# Designing a minibinder against an actinomycete alpha-mannosidase

The target is a putative alpha-mannosidase from Actinomycetes, and the sequence used here may be a single domain of it.

Target: MTGGVAEVAALVAVDRDAVVATAVKPADDGSGDVVVRLHEAHGGRVRATLTADFEVADVTATDLLERPPPETPPYDGRRVALRLRPFELVTLRLRRVRAR

The site centers on two target strands, V12–V14 and V20–K25, along with nearby loops and the surface around T51, D53 and R78. The binder is a 92-residue miniprotein.

Starting binder: MSLKEKVELYKKEAEKVFRDYLKKRFPGAPGSLELIAYEDAVQIVINVNGKPIVGAHPAESVEDIKRGVLKLLKYIEEGDYDAVQESFAKRR

The predicted pose of the binder on its target:
Amino acid sequence: MTGGVAEVAALVAVDRDAVVATAVKPADDGSGDVVVRLHEAHGGRVRATLTADFEVADVTATDLLERPPPETPPYDGRRVALRLRPFELVTLRLRRVRAR
Amino acid sequence: MSLKEKVELYKKEAEKVFRDYLKKRFPGAPGSLELIAYEDAVQIVINVNGKPIVGAHPAESVEDIKRGVLKLLKYIEEGDYDAVQESFAKRR
């Protein structure tokens, strides 16, 4: 059917080559949320825009174990605004806007 | 087979796909495509006229890597590339 398993895989794009996404995967809880593990790789402070191939309903950032943190990166549509310190590691949890 | 080995298997095909795309969409422009294996994602680095766009996609198979490359090219083709390039130029 349309939207089968092969179509659940998500692309994220980042507009700075200093930001490296080392993991893109579905969340372990079966929610359909996408988990992205990111770090800054050049040793500098960076601002970047992450763009998902889906509209984002919610964003959570964690530094360990993908647990919900108190801080939420700004987002609009498919875009998430990131600010990373040198070599900072961030895990994002992205919730899709669902048609059903 | 490791993700690094899968990247090496697909690398030449990916370069051909990108060269064909580049010739069609940005004729005469220099460009490159790199694939970089990480534990749980392939990173796809496309450069056109010195302007990078970096995609990341899950990859358990060579077919997943192919899908990631094609999705990133489609993202660029649909006009979002200009918005990403402009955003990149503003972020310093």

At the outset, binder D40 and A41 form backbone hydrogen bonds with the target strand carrying T22, while binder V54 and A56 pair with target V14 and V12, respectively. The binder's second helix lays K71 and L72 against target L11, and Y75 against A13, T51 and R78.

All structures and binding effects described here come from computation, and none has been measured in a lab. Each variant mutates the working design, meaning the best binder so far, and is compared with it.

## The paired backbones and their surroundings

The first variant, E39→D/D40→P/A56→M/R91→E, ranks far lower than the starting design. It has no reliable docked pose, so its new contacts are unknown. Binder D40 originally hydrogen-bonds through its backbone to target T22 and V24, and proline has no amide hydrogen to donate. Methionine also adds bulk where binder A56 pairs with target V12. Either could be responsible, although the four mutations cannot be separated.

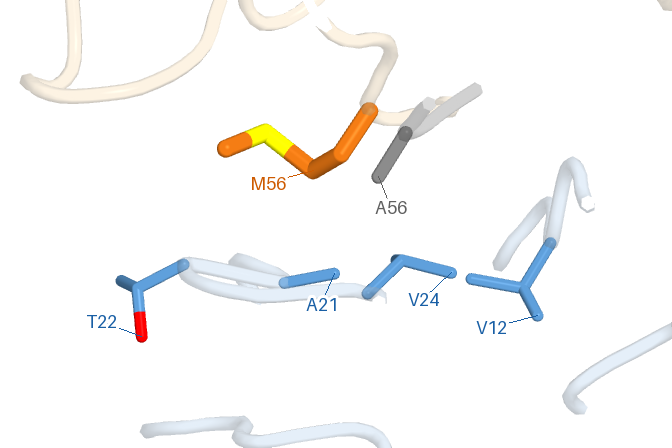
A56→M near target V12, A21, T22 and V24, with the old side chain in gray, the new one in orange and target residues in blue. Dashes in these pictures mark polar contacts in a single prediction; the description keeps to bonds found in a majority of the models.

With A56→V alone, the modelled interaction gets weaker. Again the binder fails to settle into a dependable pose. Valine normally suits a strand such as this one, the binder's third, so the likely problem is space: a branched side chain may keep the backbone from approaching target V12.

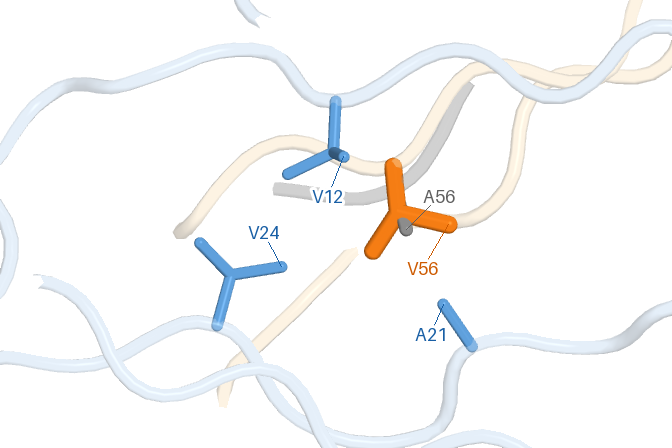
A56→V beside target V12, A21 and V24.

S87→L, in the binder's third helix, scores about level with the working design. Serine has no lasting contact with the target, and leucine only grazes T49 and R79, apparently burying too little surface to matter. The backbone bond from binder A41 to target T22 also disappears, and the mutation is not kept.

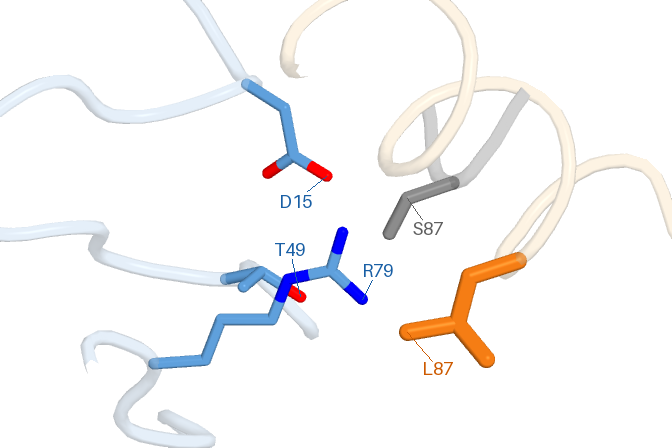
S87→L with target D15, T49 and R79.

Y38→D/V54→R/A56→K/K71→N is expected to be a much weaker binder. No convincing complex emerges. The mutations remove the ring resting on target V20 and T22, put long, charged side chains on the strand that pairs with V12 and V14, and give up the lysine's salt bridge to target D53. Crowding at position 56 would fit the earlier results, but it is only one suspect.

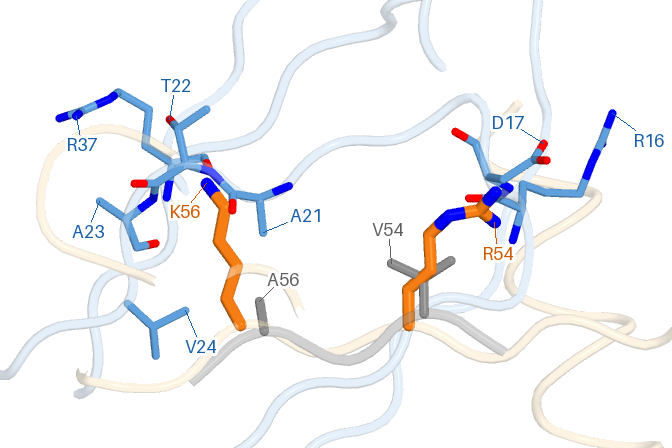
A56→K and V54→R, laid onto the earlier design's pose, with target R16, D17, A21–V24 and R37.

V54→Y scores above the working design. The backbone bond to target V14 stays, but where valine's side chain lies against only D17, tyrosine spreads across V14, D15, R16 and D17. A broad ring with a polar tip plausibly suits this charged loop, covering its carbon atoms while staying compatible with water. Binder E39 also gains a salt bridge to target R37. This becomes the working design.

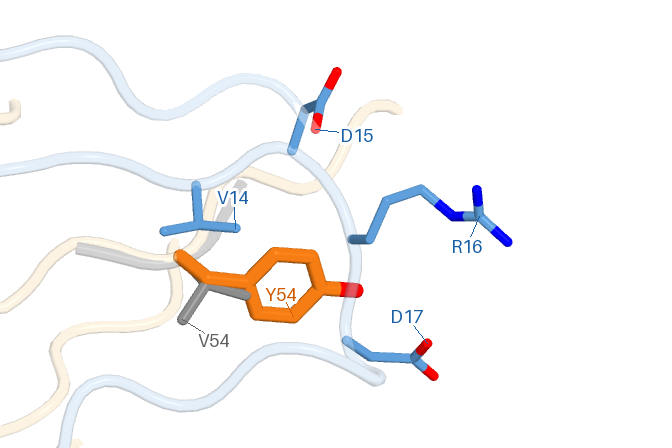
V54→Y alongside target V14, D15, R16 and D17.

Next comes Y38→L/D40→M/A41→L/H57→M, and the modelled interaction gets stronger. Binder L41 lies across target T22, A23 and V24, and M57 takes over histidine's contact with L11, a reasonable pairing of two nonpolar side chains. Binder Q43 and R67 gain hydrogen bonds to the target backbone at A21 and A9, respectively.

There are losses too. Binder L38 only brushes target A21, positions 40 and 41 lose their backbone bonds, and the salt bridges from D40 to target K25 and R37, and from E39 to R37, vanish. The contacts do not clearly explain the net gain, and all four mutations are carried forward without individual credit.

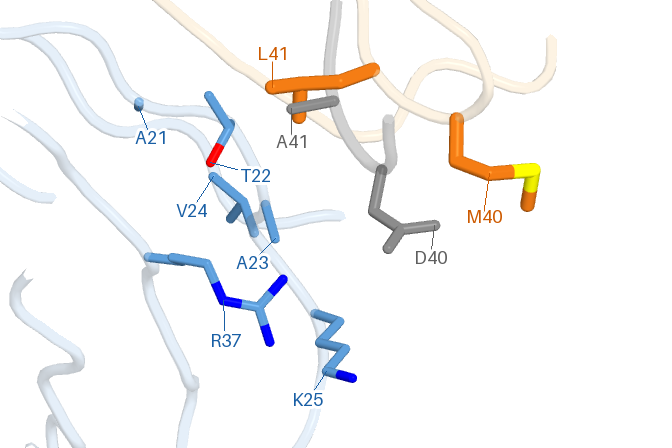
A41→L and D40→M near target A21–K25 and R37.

## The third strand and the flanking helices

Y54→H/Q85→K ranks lower than this updated design. Histidine keeps the backbone bond to target V14, but its smaller ring covers only D17, much as valine did. In a binder loop, Q85 had packed against target A48 and T49 and hydrogen-bonded to T49, whereas lysine forms a salt bridge with D15. That charge pair seems insufficient to repay the contacts lost at the two positions.

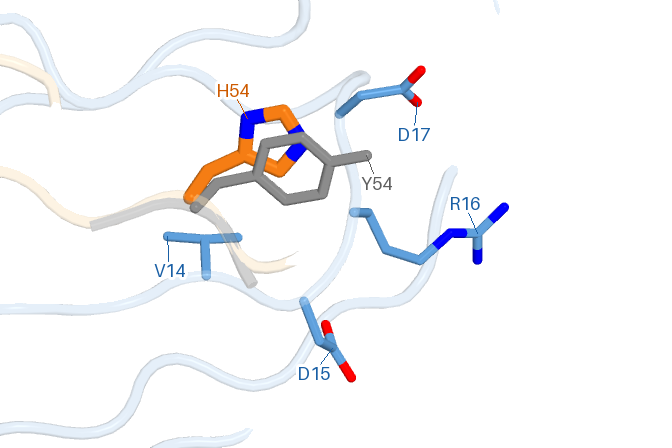
Y54→H next to target V14, D15, R16 and D17.

M57→F/F88→E scores far below the working design. Its placement on the target is uncertain. Binder F88, in the third helix, had rested on target P74, Y75, D76, R79 and A81, and glutamate would replace that ring with a negative charge near D76. A rigid phenylalanine at 57 may also fit target L11 less easily than flexible methionine does.

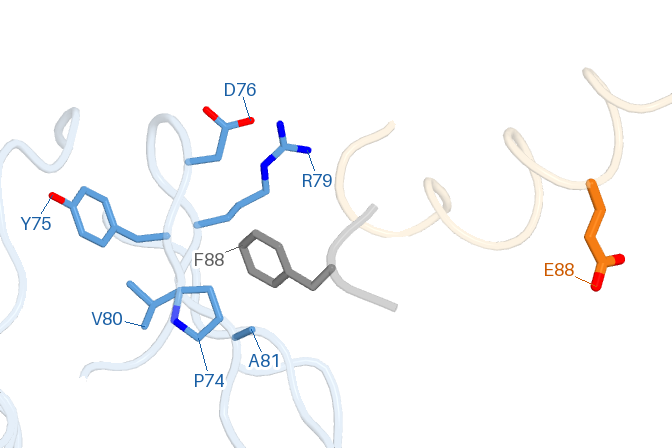
F88→E, laid onto the earlier design's pose, with target P74, Y75, D76, R79, V80 and A81.

For I53→V/L72→F, the modelled interaction is much weaker. No trustworthy pose remains, although both substitutions preserve hydrophobic character. Binder I53 normally touches target A13, and L72 touches target L11. Shrinking one while enlarging the other may spoil a close fit, which suggests that shape matters here as well as greasiness.

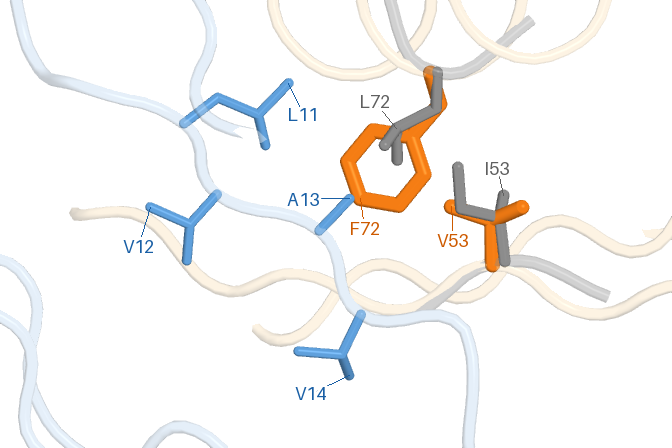
I53→V and L72→F, laid onto the earlier design's pose, beside target L11–V14.

Y54→D/V84→I also ranks much lower. Without a well-defined complex, only the old contacts offer clues. Aspartate removes the ring and brings a negative charge toward target D15 and D17, so repulsion is plausible. Adding a carbon at binder V84, which sits against target T49 and R79, looks milder but could contribute.

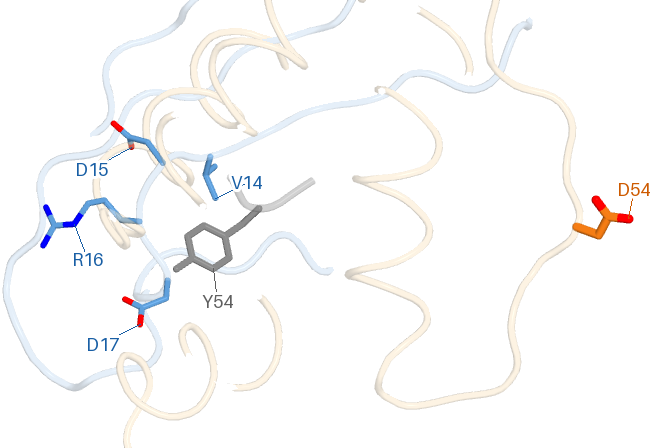
Y54→D, laid onto the earlier design's pose, with target V14–D17.

The combination A56→P/V84→E/F88→I/R91→K is expected to bind far more weakly. It too lacks a credible pose. Proline at 56 cannot donate a backbone hydrogen bond and could distort the pairing with target V12. The variant also puts a charge where V84 packed and removes the F88 ring, while binder R91 had only a glancing contact with target P74 and Y75 to lose.

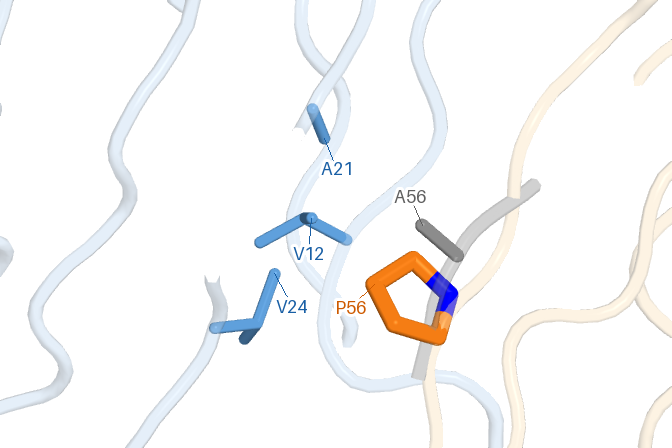
A56→P near target V12, A21 and V24.

R67→E/K71→F/Y81→L/F88→L falls well below the working design in score. Glutamate loses arginine's hydrogen bond to the backbone of target A9. Phenylalanine at 71 packs against target L11, A52 and D53 but cannot keep the salt bridge to D53. Binder L81 scarcely reaches target D15, where tyrosine had packed, and L88 retains only A81 from its former patch. Binder Y75 also loses its contact with target A13 and its hydrogen bond to A52. The extra nonpolar contact at 71 apparently cannot offset so many losses.

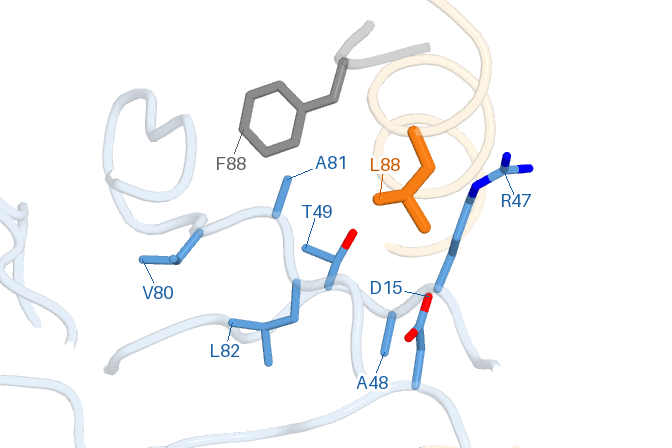
F88→L with target D15, R47, A48, T49, V80, A81 and L82.

F88→Y on its own ranks about the same as the working design. That is surprising, because tyrosine keeps no consistent target contact, and binder Y75 and Q85 lose their packing on target A13 and A48, respectively. The contacts do not account for the tie, but it cautions against treating the F88 patch as essential. Phenylalanine stays.

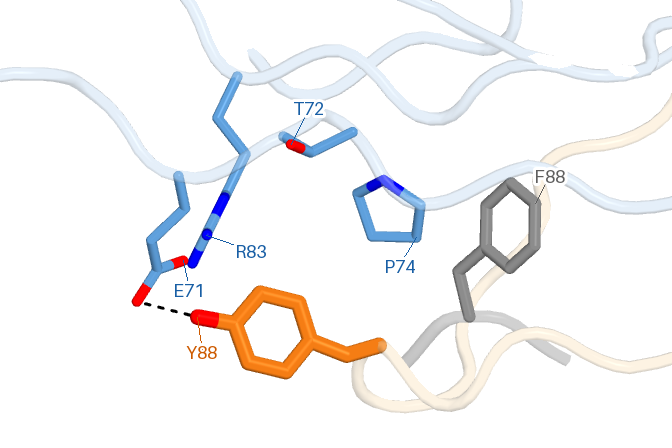
F88→Y, with the old binder laid onto the new pose, and target E71, T72, P74 and R83.

With Y54→Q/M57→L/Q85→S/F88→Y, the modelled interaction weakens sharply. Glutamine keeps the backbone bond to target V14 and hydrogen-bonds to the backbone of R16 and D17, but lacks the ring's packing. Binder L57 still touches target L11, while L72 shifts from L11 to A13. Serine at 85 loses target A48 and T49, and Y88 only skims P74. Since F88→Y alone is neutral, the other mutations or their combination probably cause the drop.

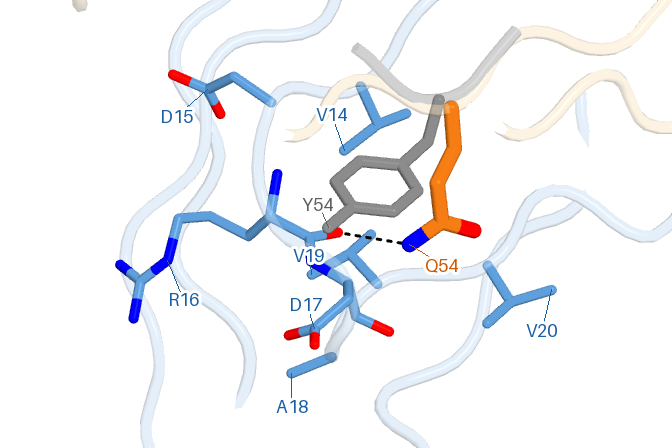
Y54→Q alongside target residues V14 through V20.

## The loop along target T22 and the outer contacts

L41→A/E78→R is expected to be a stronger binder. Restoring alanine brings back the backbone bond to target T22 while keeping contact with A23 and V24. Around it, binder L38 packs on T22, and E39 bonds to the T22 backbone and regains its salt bridge with R37, although Q43 loses its bond to A21. A smaller side chain may let the loop sit closer. In the second helix, glutamate at 78 had hardly touched target R78, and arginine makes no persistent contact. The loop is the more visible explanation, but neither mutation is tested alone, and both are kept.

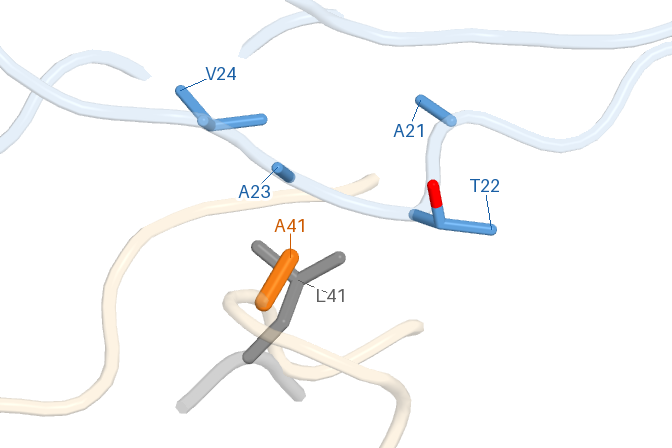
L41→A beside target A21, T22, A23 and V24.

M40→F/G55→A/F88→E/R92→Y ranks lower than the working design. Binder M40 by now has backbone bonds to target T22 and V24 and packs on A23, and phenylalanine preserves all of this. Alanine at 55 presses on target L11 and A13, which glycine only approached. Meanwhile, binder A41 loses its bond to T22, and I53 and Y54 lose their packing on target A13 and V14, respectively, perhaps because the added methyl nudges the strand outward. Neither E88 nor Y92 holds a target contact, so the cause remains unresolved.

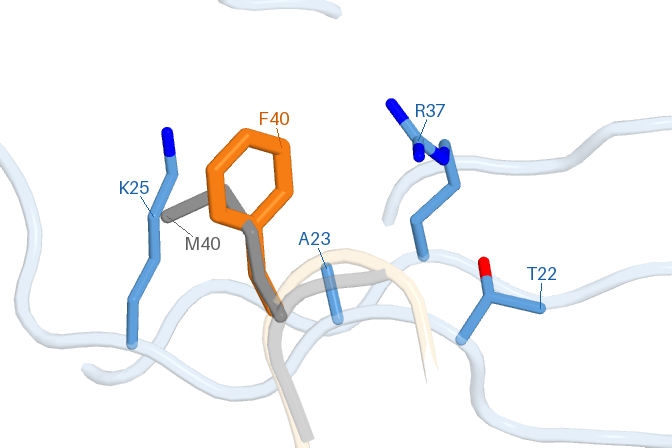
M40→F with target T22, A23, K25 and R37.

## The interface as a whole

The best design is the one produced by L41→A/E78→R. It carries Y38→L/D40→M/V54→Y/H57→M/E78→R relative to the start, ranks far higher than that binder and has a confidently predicted interface.

Final binder: MSLKEKVELYKKEAEKVFRDYLKKRFPGAPGSLELIALEMAVQIVINVNGKPIYGAMPAESVEDIKRGVLKLLKYIERGDYDAVQESFAKRR

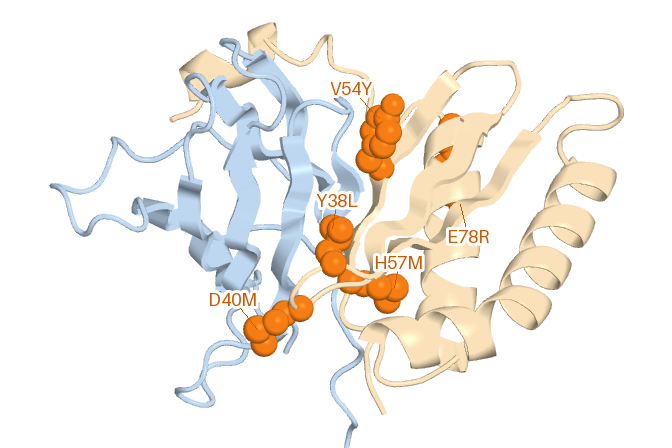
The final complex, with the target in pale blue, the binder in pale orange and side chains that differ from the start as orange spheres.

The predictions favor a binder that pairs its backbone with two target strands, using positions 39–41 at T22 and V24, and positions 54 and 56 at V14 and V12. They favor small side chains where the chains meet: alanine at 56 and, less certainly, alanine at 41 and glycine at 55. The clearest single gain is tyrosine at 54, whose ring covers target V14–D17.

Around these, the preferred design places nonpolar I53 on target A13, M57 and L72 on L11, and Y75 on A13 and T51. Polar partners complete it: binder E39 with target R37, K71 with D53, R67 with the A9 backbone and Q85 with T49. Their individual worth is untested, and position 88 does about as well with tyrosine as with phenylalanine.

The models argue against extra bulk at 56, proline in the paired segments, and smaller or charged replacements for Y54, though much of that evidence comes from combined mutations.